User: The target is the peptidyl-prolyl isomerase FKBP12: MGVEKQVIRPGNGPKPAPGQTVTVHCTGFGKDGDLSQKFWSTKDEGQKPFSFQIGKGAVIKGWDEGVIGMQIGEVARLRCSSDYAYGAGGFPAWGIQPNSVLDFEIEVLSVQ

The starting minibinder is: DEFEKEARKLLKKIMKIIKELKKLLKEKGLPDKKKLAKLREEYYEDIKEEFEELSEKKDEDYGYYSQVYMALHEAASFLEALQ

Predicted complex (target, then binder):
Amino acid sequence: MGVEKQVIRPGNGPKPAPGQTVTVHCTGFGKDGDLSQKFWSTKDEGQKPFSFQIGKGAVIKGWDEGVIGMQIGEVARLRCSSDYAYGAGGFPAWGIQPNSVLDFEIEVLSVQ
Amino acid sequence: DEFEKEARKLLKKIMKIIKELKKLLKEKGLPDKKKLAKLREEYYEDIKEEFEELSEKKDEDYGYYSQVYMALHEAASFLEALQ
């Protein structure tokens, strides 16, 4: 068990298949070990929705496994254990400490 | 670990560019076009190629790869916002 999902708003239509490109809005939480603190968002000034090829290891494991279950239009909160996120290395540039549990609020905008 | 060393080195380059792009985004008036063009050139001619080379060495579930991938997105987003 490495990613837990809580649906905030249900989506409509199909879920992504491995190899498809998924575009999302995302806000990440868990800065400095605090799940109430944001570390990054596609909605921050100068940012845009994020696209990635799902199921290919281009992103952390929590996203590959968590977003695959989300429909277009769905908003969910994904809680990722550290081994499904950035692990013992963390992501210091974003204030993510080693062995951090992270939350991501993700909205699936499109699948191609 | 050679992959980790390469990924961290590339990440530092990207974060340096991001820092400069954030400054340009916060400046009032028109952004410094010469500086923006130089940062864009470094991103598309140097950093993107280094990332493609790093991608060829990637194994699945590499946290360092994901950090670089996300940082590239952040930088590209700022470059688009400034154009």

Advisor: All structures and changes in binding here are computed predictions, with no experiment behind them.

User: What do the binder edits L11F and L25P do? The leucines touch target F91 and E45, respectively.

Advisor: Computed binding goes down sharply, and no reliable complex emerges. Proline probably disrupts the binder's first helix, though the larger phenylalanine may contribute.

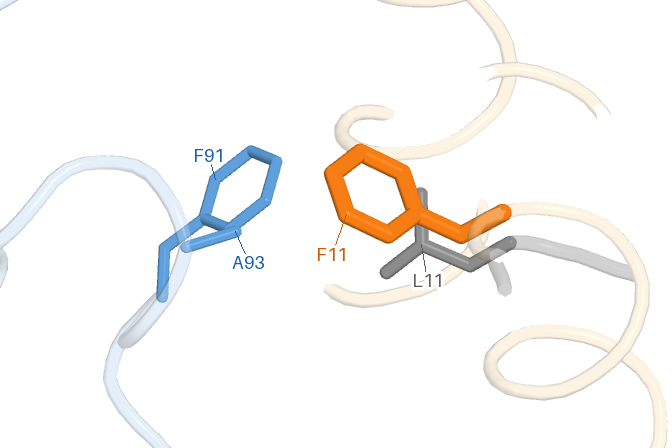
L11F near target F91 and A93, with the old side chain gray, the new one orange and target residues blue. Here and below, any dashes link polar atoms that lie close in one sampled model; the description keeps to bonds found in a majority of the models.

User: What about K5R, Y65F and E74Q? Binder K5 has no lasting contact, Y65 touches target A58, and E74 hydrogen-bonds to target Q47 and W94.

Advisor: Computed binding goes up, making this variant the reference. The edited positions keep the same contacts, so these don't explain the gain. Shedding a hydroxyl and a charge may make burial easier.

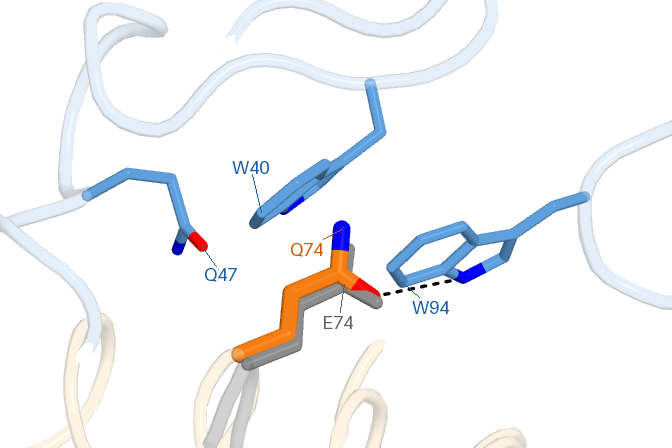
E74Q beside target W40, Q47 and W94.

User: And I47V, F78L and E80D? Binder I47 has no steady contact, F78 rests on target G46, and E80 packs against target K48 and forms a salt bridge with it.

Advisor: Computed binding goes down. Binder V47 stays out of contact, L78 preserves the packing and a backbone hydrogen bond at target G46, and D80 keeps only the salt bridge. Shortening two nearby side chains together may loosen this end of the third helix.

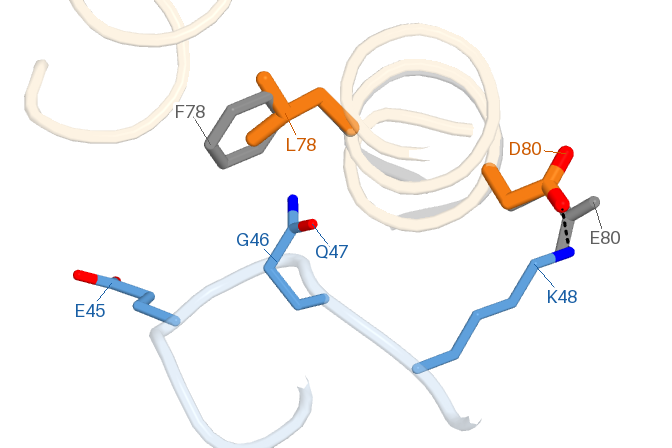
F78L and E80D against target E45 through K48.

User: What if only F78L and E80D change, facing target G46 and K48?

Advisor: Again computed binding falls, so the loss doesn't require I47V. Both new residues behave as in the previous variant, and added contacts with target K56 and G57 don't compensate. Neither edit can be blamed individually.

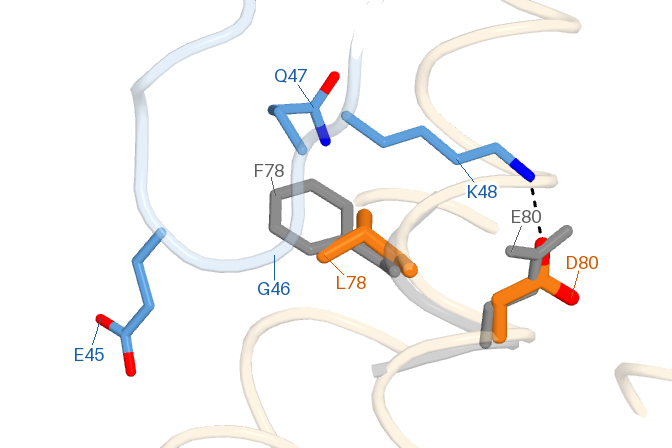
F78L and E80D with target E45, G46, Q47 and K48.

User: How about L25Y, S66N and S77Q, where the old residues touch target E45, V59 and Q47?

Advisor: There is a large drop in computed binding, with no dependable placement of the binder. All three side chains grow, so crowding is plausible, perhaps where binder S66 meets the hydrophobic target V59.

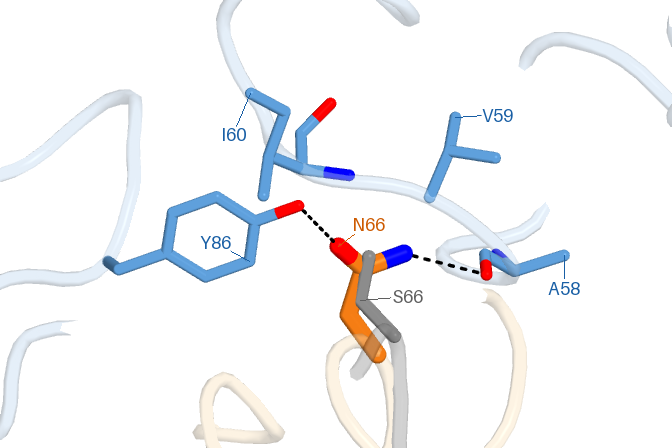
S66N near target A58, V59, I60 and Y86.

User: What follows from L11T, E60D, D61N and F78L? Binder L11, D61 and F78 touch target F91, G57 and G46, while E60 has no steady partner.

Advisor: Computed binding goes down. Binder T11 only grazes target F91, N61 loses its contact, and L78 stays on target G46. Binder K58 also loses a hydrogen bond to target G57. A polar threonine may suit the aromatic surface poorly, but that edit isn't isolated.

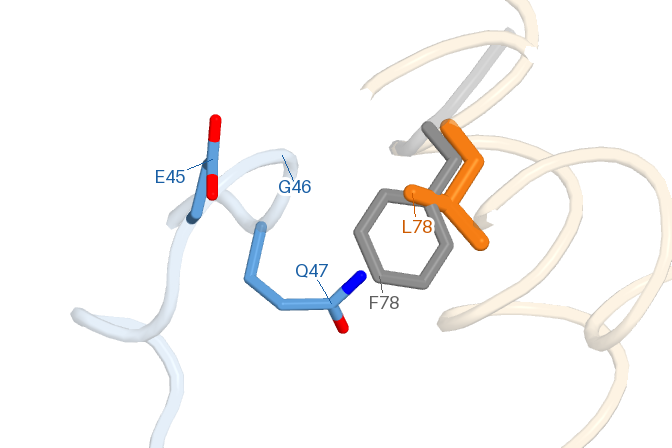
F78L beside target E45, G46 and Q47.

User: And M15I, S77T and F78I, replacing residues that lie against target A93, Q47 and G46?

Advisor: Computed binding falls steeply, and the binder's position becomes uncertain. Each new side chain branches next to the backbone, which tends to destabilize helices and may spoil the fit.

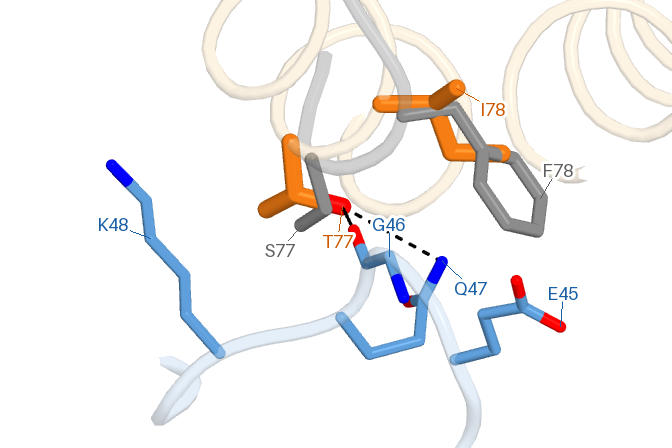
S77T and F78I near target E45 through K48.

User: What of F65I, Y69T, S77N and F78K? Binder Y69 touches target F50, F52, A58 and V59 and hydrogen-bonds to the S51 backbone. The others meet target A58, Q47 and G46.

Advisor: This variant has far lower computed binding and no trustworthy bound structure. Threonine probably can't cover the hydrophobic patch that tyrosine spans, though the other edits may share the blame.

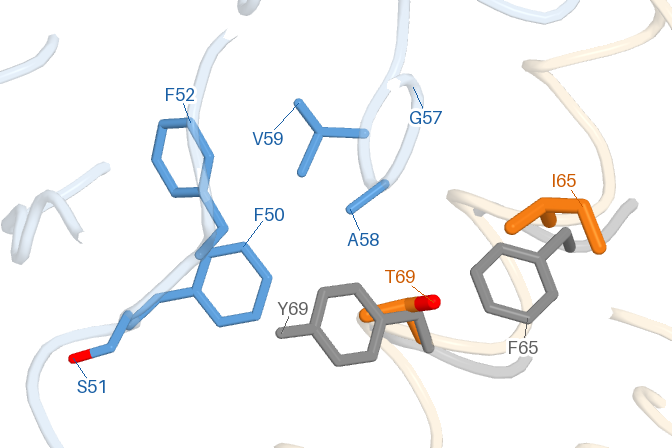
Y69T and F65I with target F50, S51, F52, A58 and V59.

User: How do L25Y, D61Q, F65I and S66E fare? The originals contact target E45, G57, A58 and V59.

Advisor: Computed binding goes far down, leaving no clear docking arrangement. One possible cause is that glutamate brings bulk and charge against target V59, where a small serine fits.

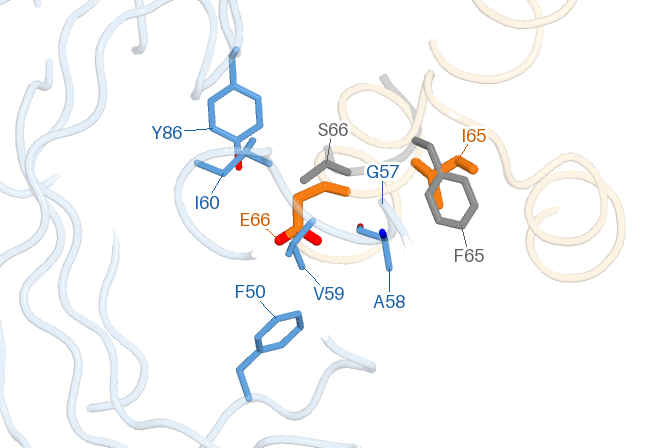
S66E and F65I laid onto the reference's pose, near target F50, A58, V59 and I60.

User: What about I47V, G63A, A71T and E80D? Binder I47 has no steady contact, G63 and A71 brush target Y86 and W94, and E80 pairs with target K48.

Advisor: Computed binding goes up, and all four edits enter the reference. Binder A63 now packs against target Y86, T71 skims target F91 and W94, and D80 keeps the salt bridge. Binder K58 and H73 gain hydrogen bonds to the target backbone at K56 and P49, and binder Y62 reaches target K61. Alanine plausibly helps by steadying the helix and offering the aromatic ring a methyl group, although its share is unknown.

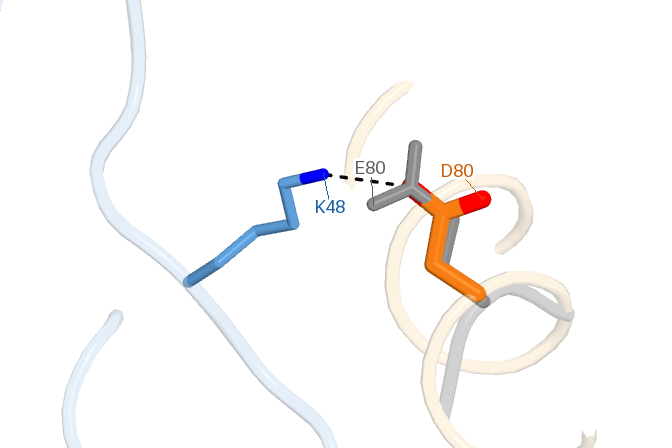
E80D beside target K48.

User: And L11V with Y62A? The old side chains lie on target F91 and K61.

Advisor: The pair raises computed binding and joins the reference. Binder V11 only brushes target F91 and A93, A62 settles on target G57, and F78 adds contact with target Q47, although binder K58 loses its hydrogen bond to target G57. Less bulk may let the third helix seat more comfortably.

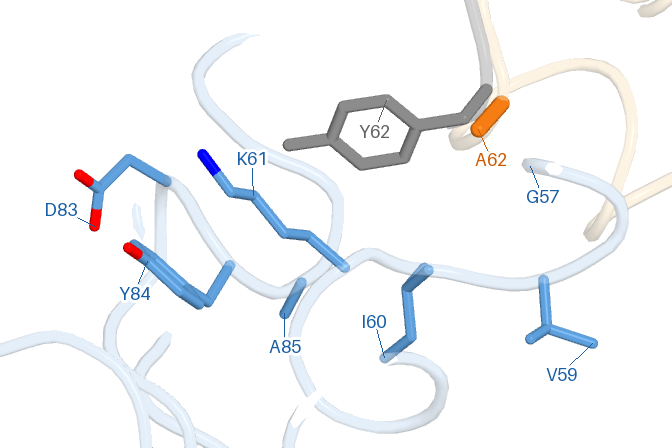
Y62A among target residues including G57, K61 and Y84.

User: What do Q67T and F78L do? Binder Q67 lies against target Y86 and F91 and hydrogen-bonds to the G90 backbone, while binder F78 covers target G46 and Q47.

Advisor: Computed binding drops sharply. Binder T67 hydrogen-bonds to target Y86 and touches F91 and W94, but lacks the bond to G90. Binder L78 loses its backbone bond to target G46, and contacts with target F52, K56 and A58 are lost despite gains around F91. Threonine may be too short to replace glutamine without shifting the helix.

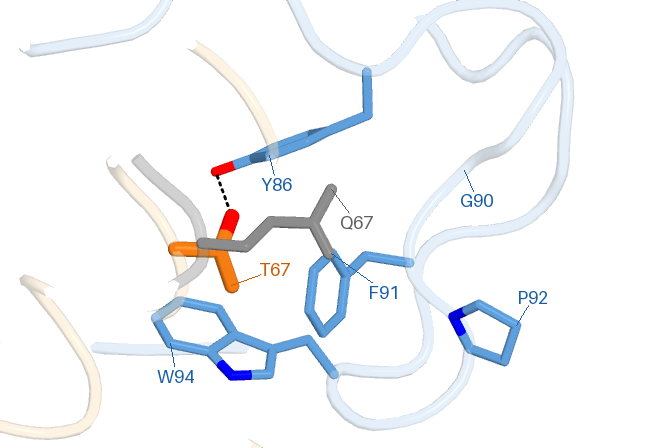
Q67T with target Y86, G90, F91, P92 and W94.

User: How about S55E, D59G and F78L? Only binder F78 has steady contacts, with target G46 and Q47.

Advisor: Computed binding is about unchanged, so the reference stays. Binder L78 holds target G46 but releases Q47. The backbone hydrogen bond evidently needs no aromatic ring, which points toward Q67T as the previous variant's main problem.

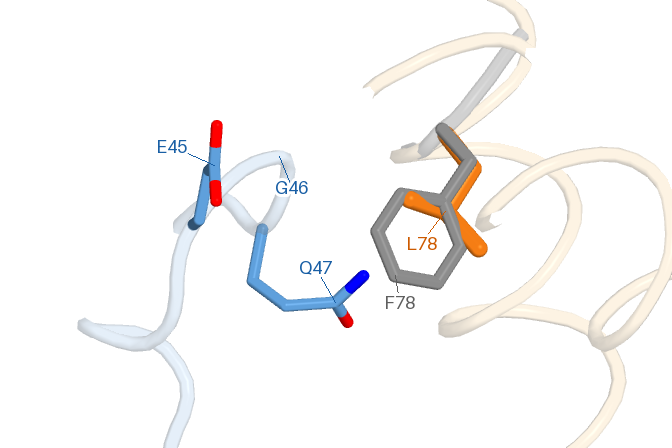
F78L against target E45, G46 and Q47.

User: And M70Y, H73V and A81S? Binder M70 sits among target W40, F50 and W94, H73 hydrogen-bonds to the target backbone at K48 and P49, and A81 touches target G46.

Advisor: A steep loss of computed binding follows, without a convincing complex. Rigid tyrosine may not fit the aromatic pocket as flexible methionine does, and valine's side chain can't make histidine's hydrogen bonds.

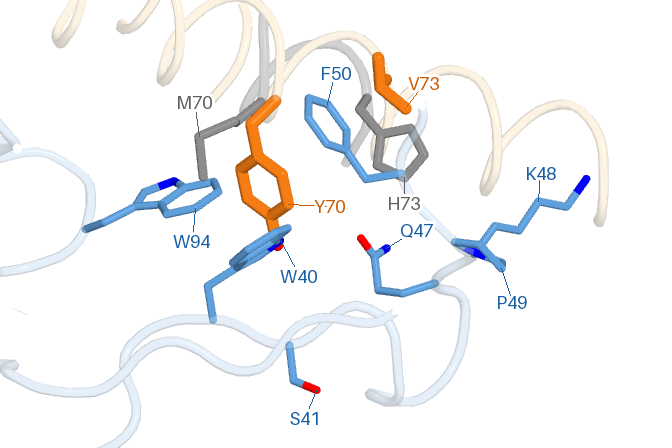
M70Y and H73V laid onto the reference's pose, near target W40, K48, P49, F50 and W94.

User: What about D61N with F78L? Binder D61 now has no steady contact, and F78 still touches target G46 and Q47.

Advisor: Computed binding holds roughly level, and neither edit is kept. Binder N61 has no lasting partner, while L78 retains its packing and backbone bond at target G46. The lost contact with target Q47 seems dispensable.

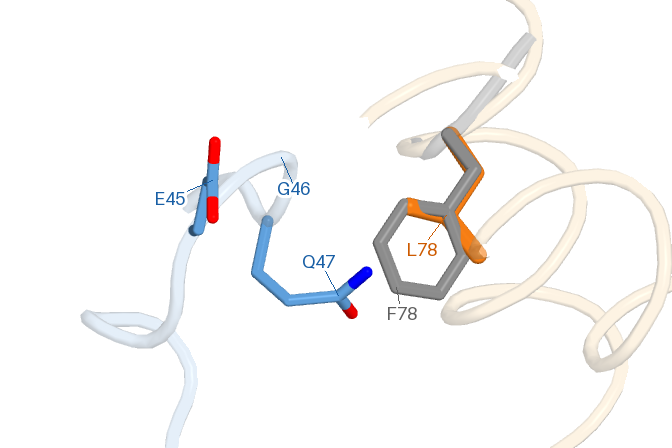
F78L near target E45, G46 and Q47.

User: What comes of A62M, S66V, Q74T and A81T, at positions touching target G57, V59, Q47 and G46?

Advisor: Computed binding goes down heavily, and the prediction can't place the binder reliably. Three small residues grow, and three new side chains branch beside the helix backbone, so crowding and helix strain are both plausible.

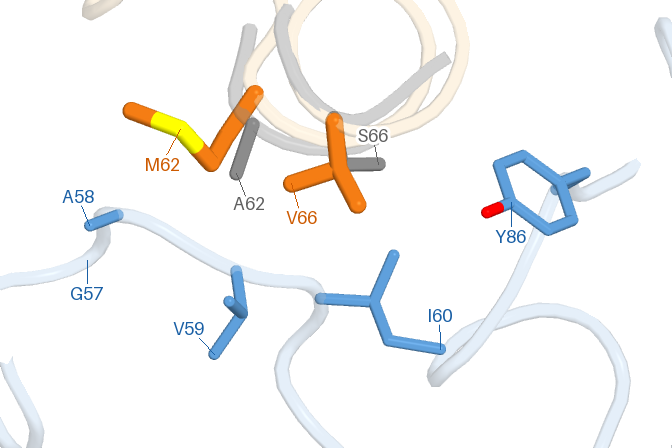
S66V and A62M beside target G57 through I60 and Y86.

User: And M15I, Q67W, T71N and S77V? Binder M15 touches target A93 and W94, Q67 engages target Y86, G90 and F91, T71 grazes target F91 and W94, and S77 meets target Q47 and K48.

Advisor: Computed binding is much lower, and the binder docks differently. Its I15 and N71 now contact target A58, W67 lies on target F50 and V59, and V77 has no steady partner. Tryptophan may be too large for glutamine's site, though any of the edits could drive the move.

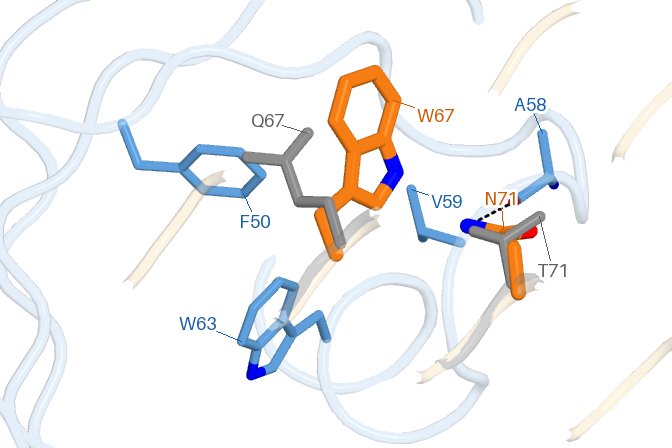
Q67W and T71N, with the old binder laid onto the new pose, near target F50, A58, V59 and W63.

User: How do F65Y, Q67I, M70L and S77Q fare? In order, the originals touch the target at A58, the region around F91, the pocket at W40, and Q47 and K48.

Advisor: They send computed binding far down, with no credible bound arrangement. Isoleucine can't supply glutamine's side-chain hydrogen bond, and branched leucine may fit the pocket less well than methionine, but the effects can't be separated.

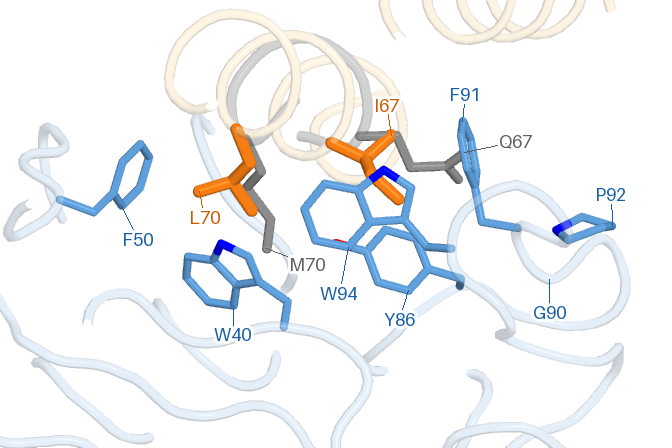
M70L and Q67I among target W40, F50, Y86, G90, F91 and W94.

User: What about Y43F and S55E, where neither old residue steadily touches the target?

Advisor: Computed binding stays about the same, and the reference stands. Both second-helix positions remain out of contact, which probably explains the tolerance, although binder Y69 loses its contact with target A58.

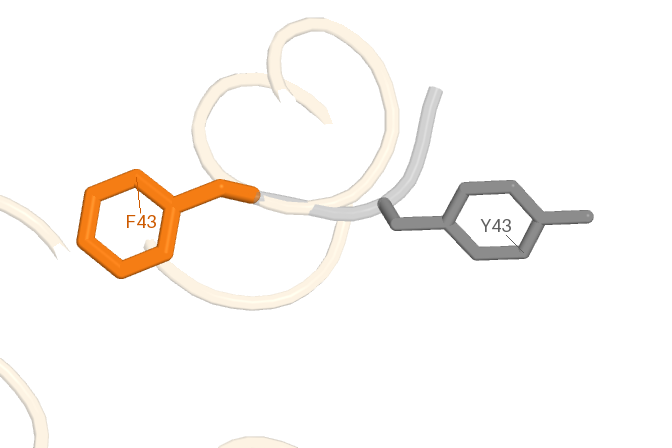
Y43F, with no target residue close enough to draw.

User: Which design is best overall, and what does this target want?

Advisor: The best carries K5R, L11V, I47V, Y62A, G63A, Y65F, A71T, E74Q and E80D, and its computed binding is far above the start's: DEFEREARKLVKKIMKIIKELKKLLKEKGLPDKKKLAKLREEYYEDVKEEFEELSEKKDEDAAYFSQVYMTLHQAASFLDALQ

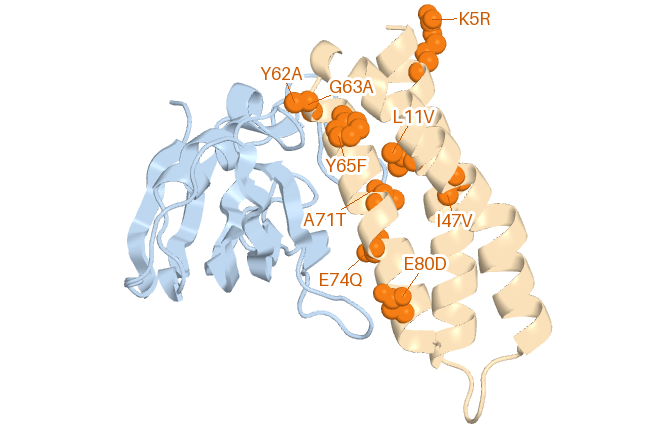
The final complex, with the target pale blue, the binder pale orange and side chains that differ from the start as orange spheres.

The predictions favor an interface carried by the binder's third helix, although grouped edits leave individual preferences as inferences. At its center, flexible M70 fits among target W40, F50 and W94, and aromatic Y69 covers target F50 and F52. Binder Q67 and H73 supply polar side chains that reach the target backbone at G90, K48 and P49.

Around that core, the predictions favor small binder residues at 62, 63, 66, 77 and 81, phenylalanine at 65, neutral glutamine at 74, and an acid at 80 facing target K48. Binder position 78 accepts phenylalanine or, in the best design, leucine. From the first helix, M15 and L25 add packing against target A93 and E45.

The predictions disfavor proline within the first helix, larger side chains at binder positions 66 and 77, several new backbone-adjacent branches at once, and combinations that replace binder Q67, Y69, M70 or H73.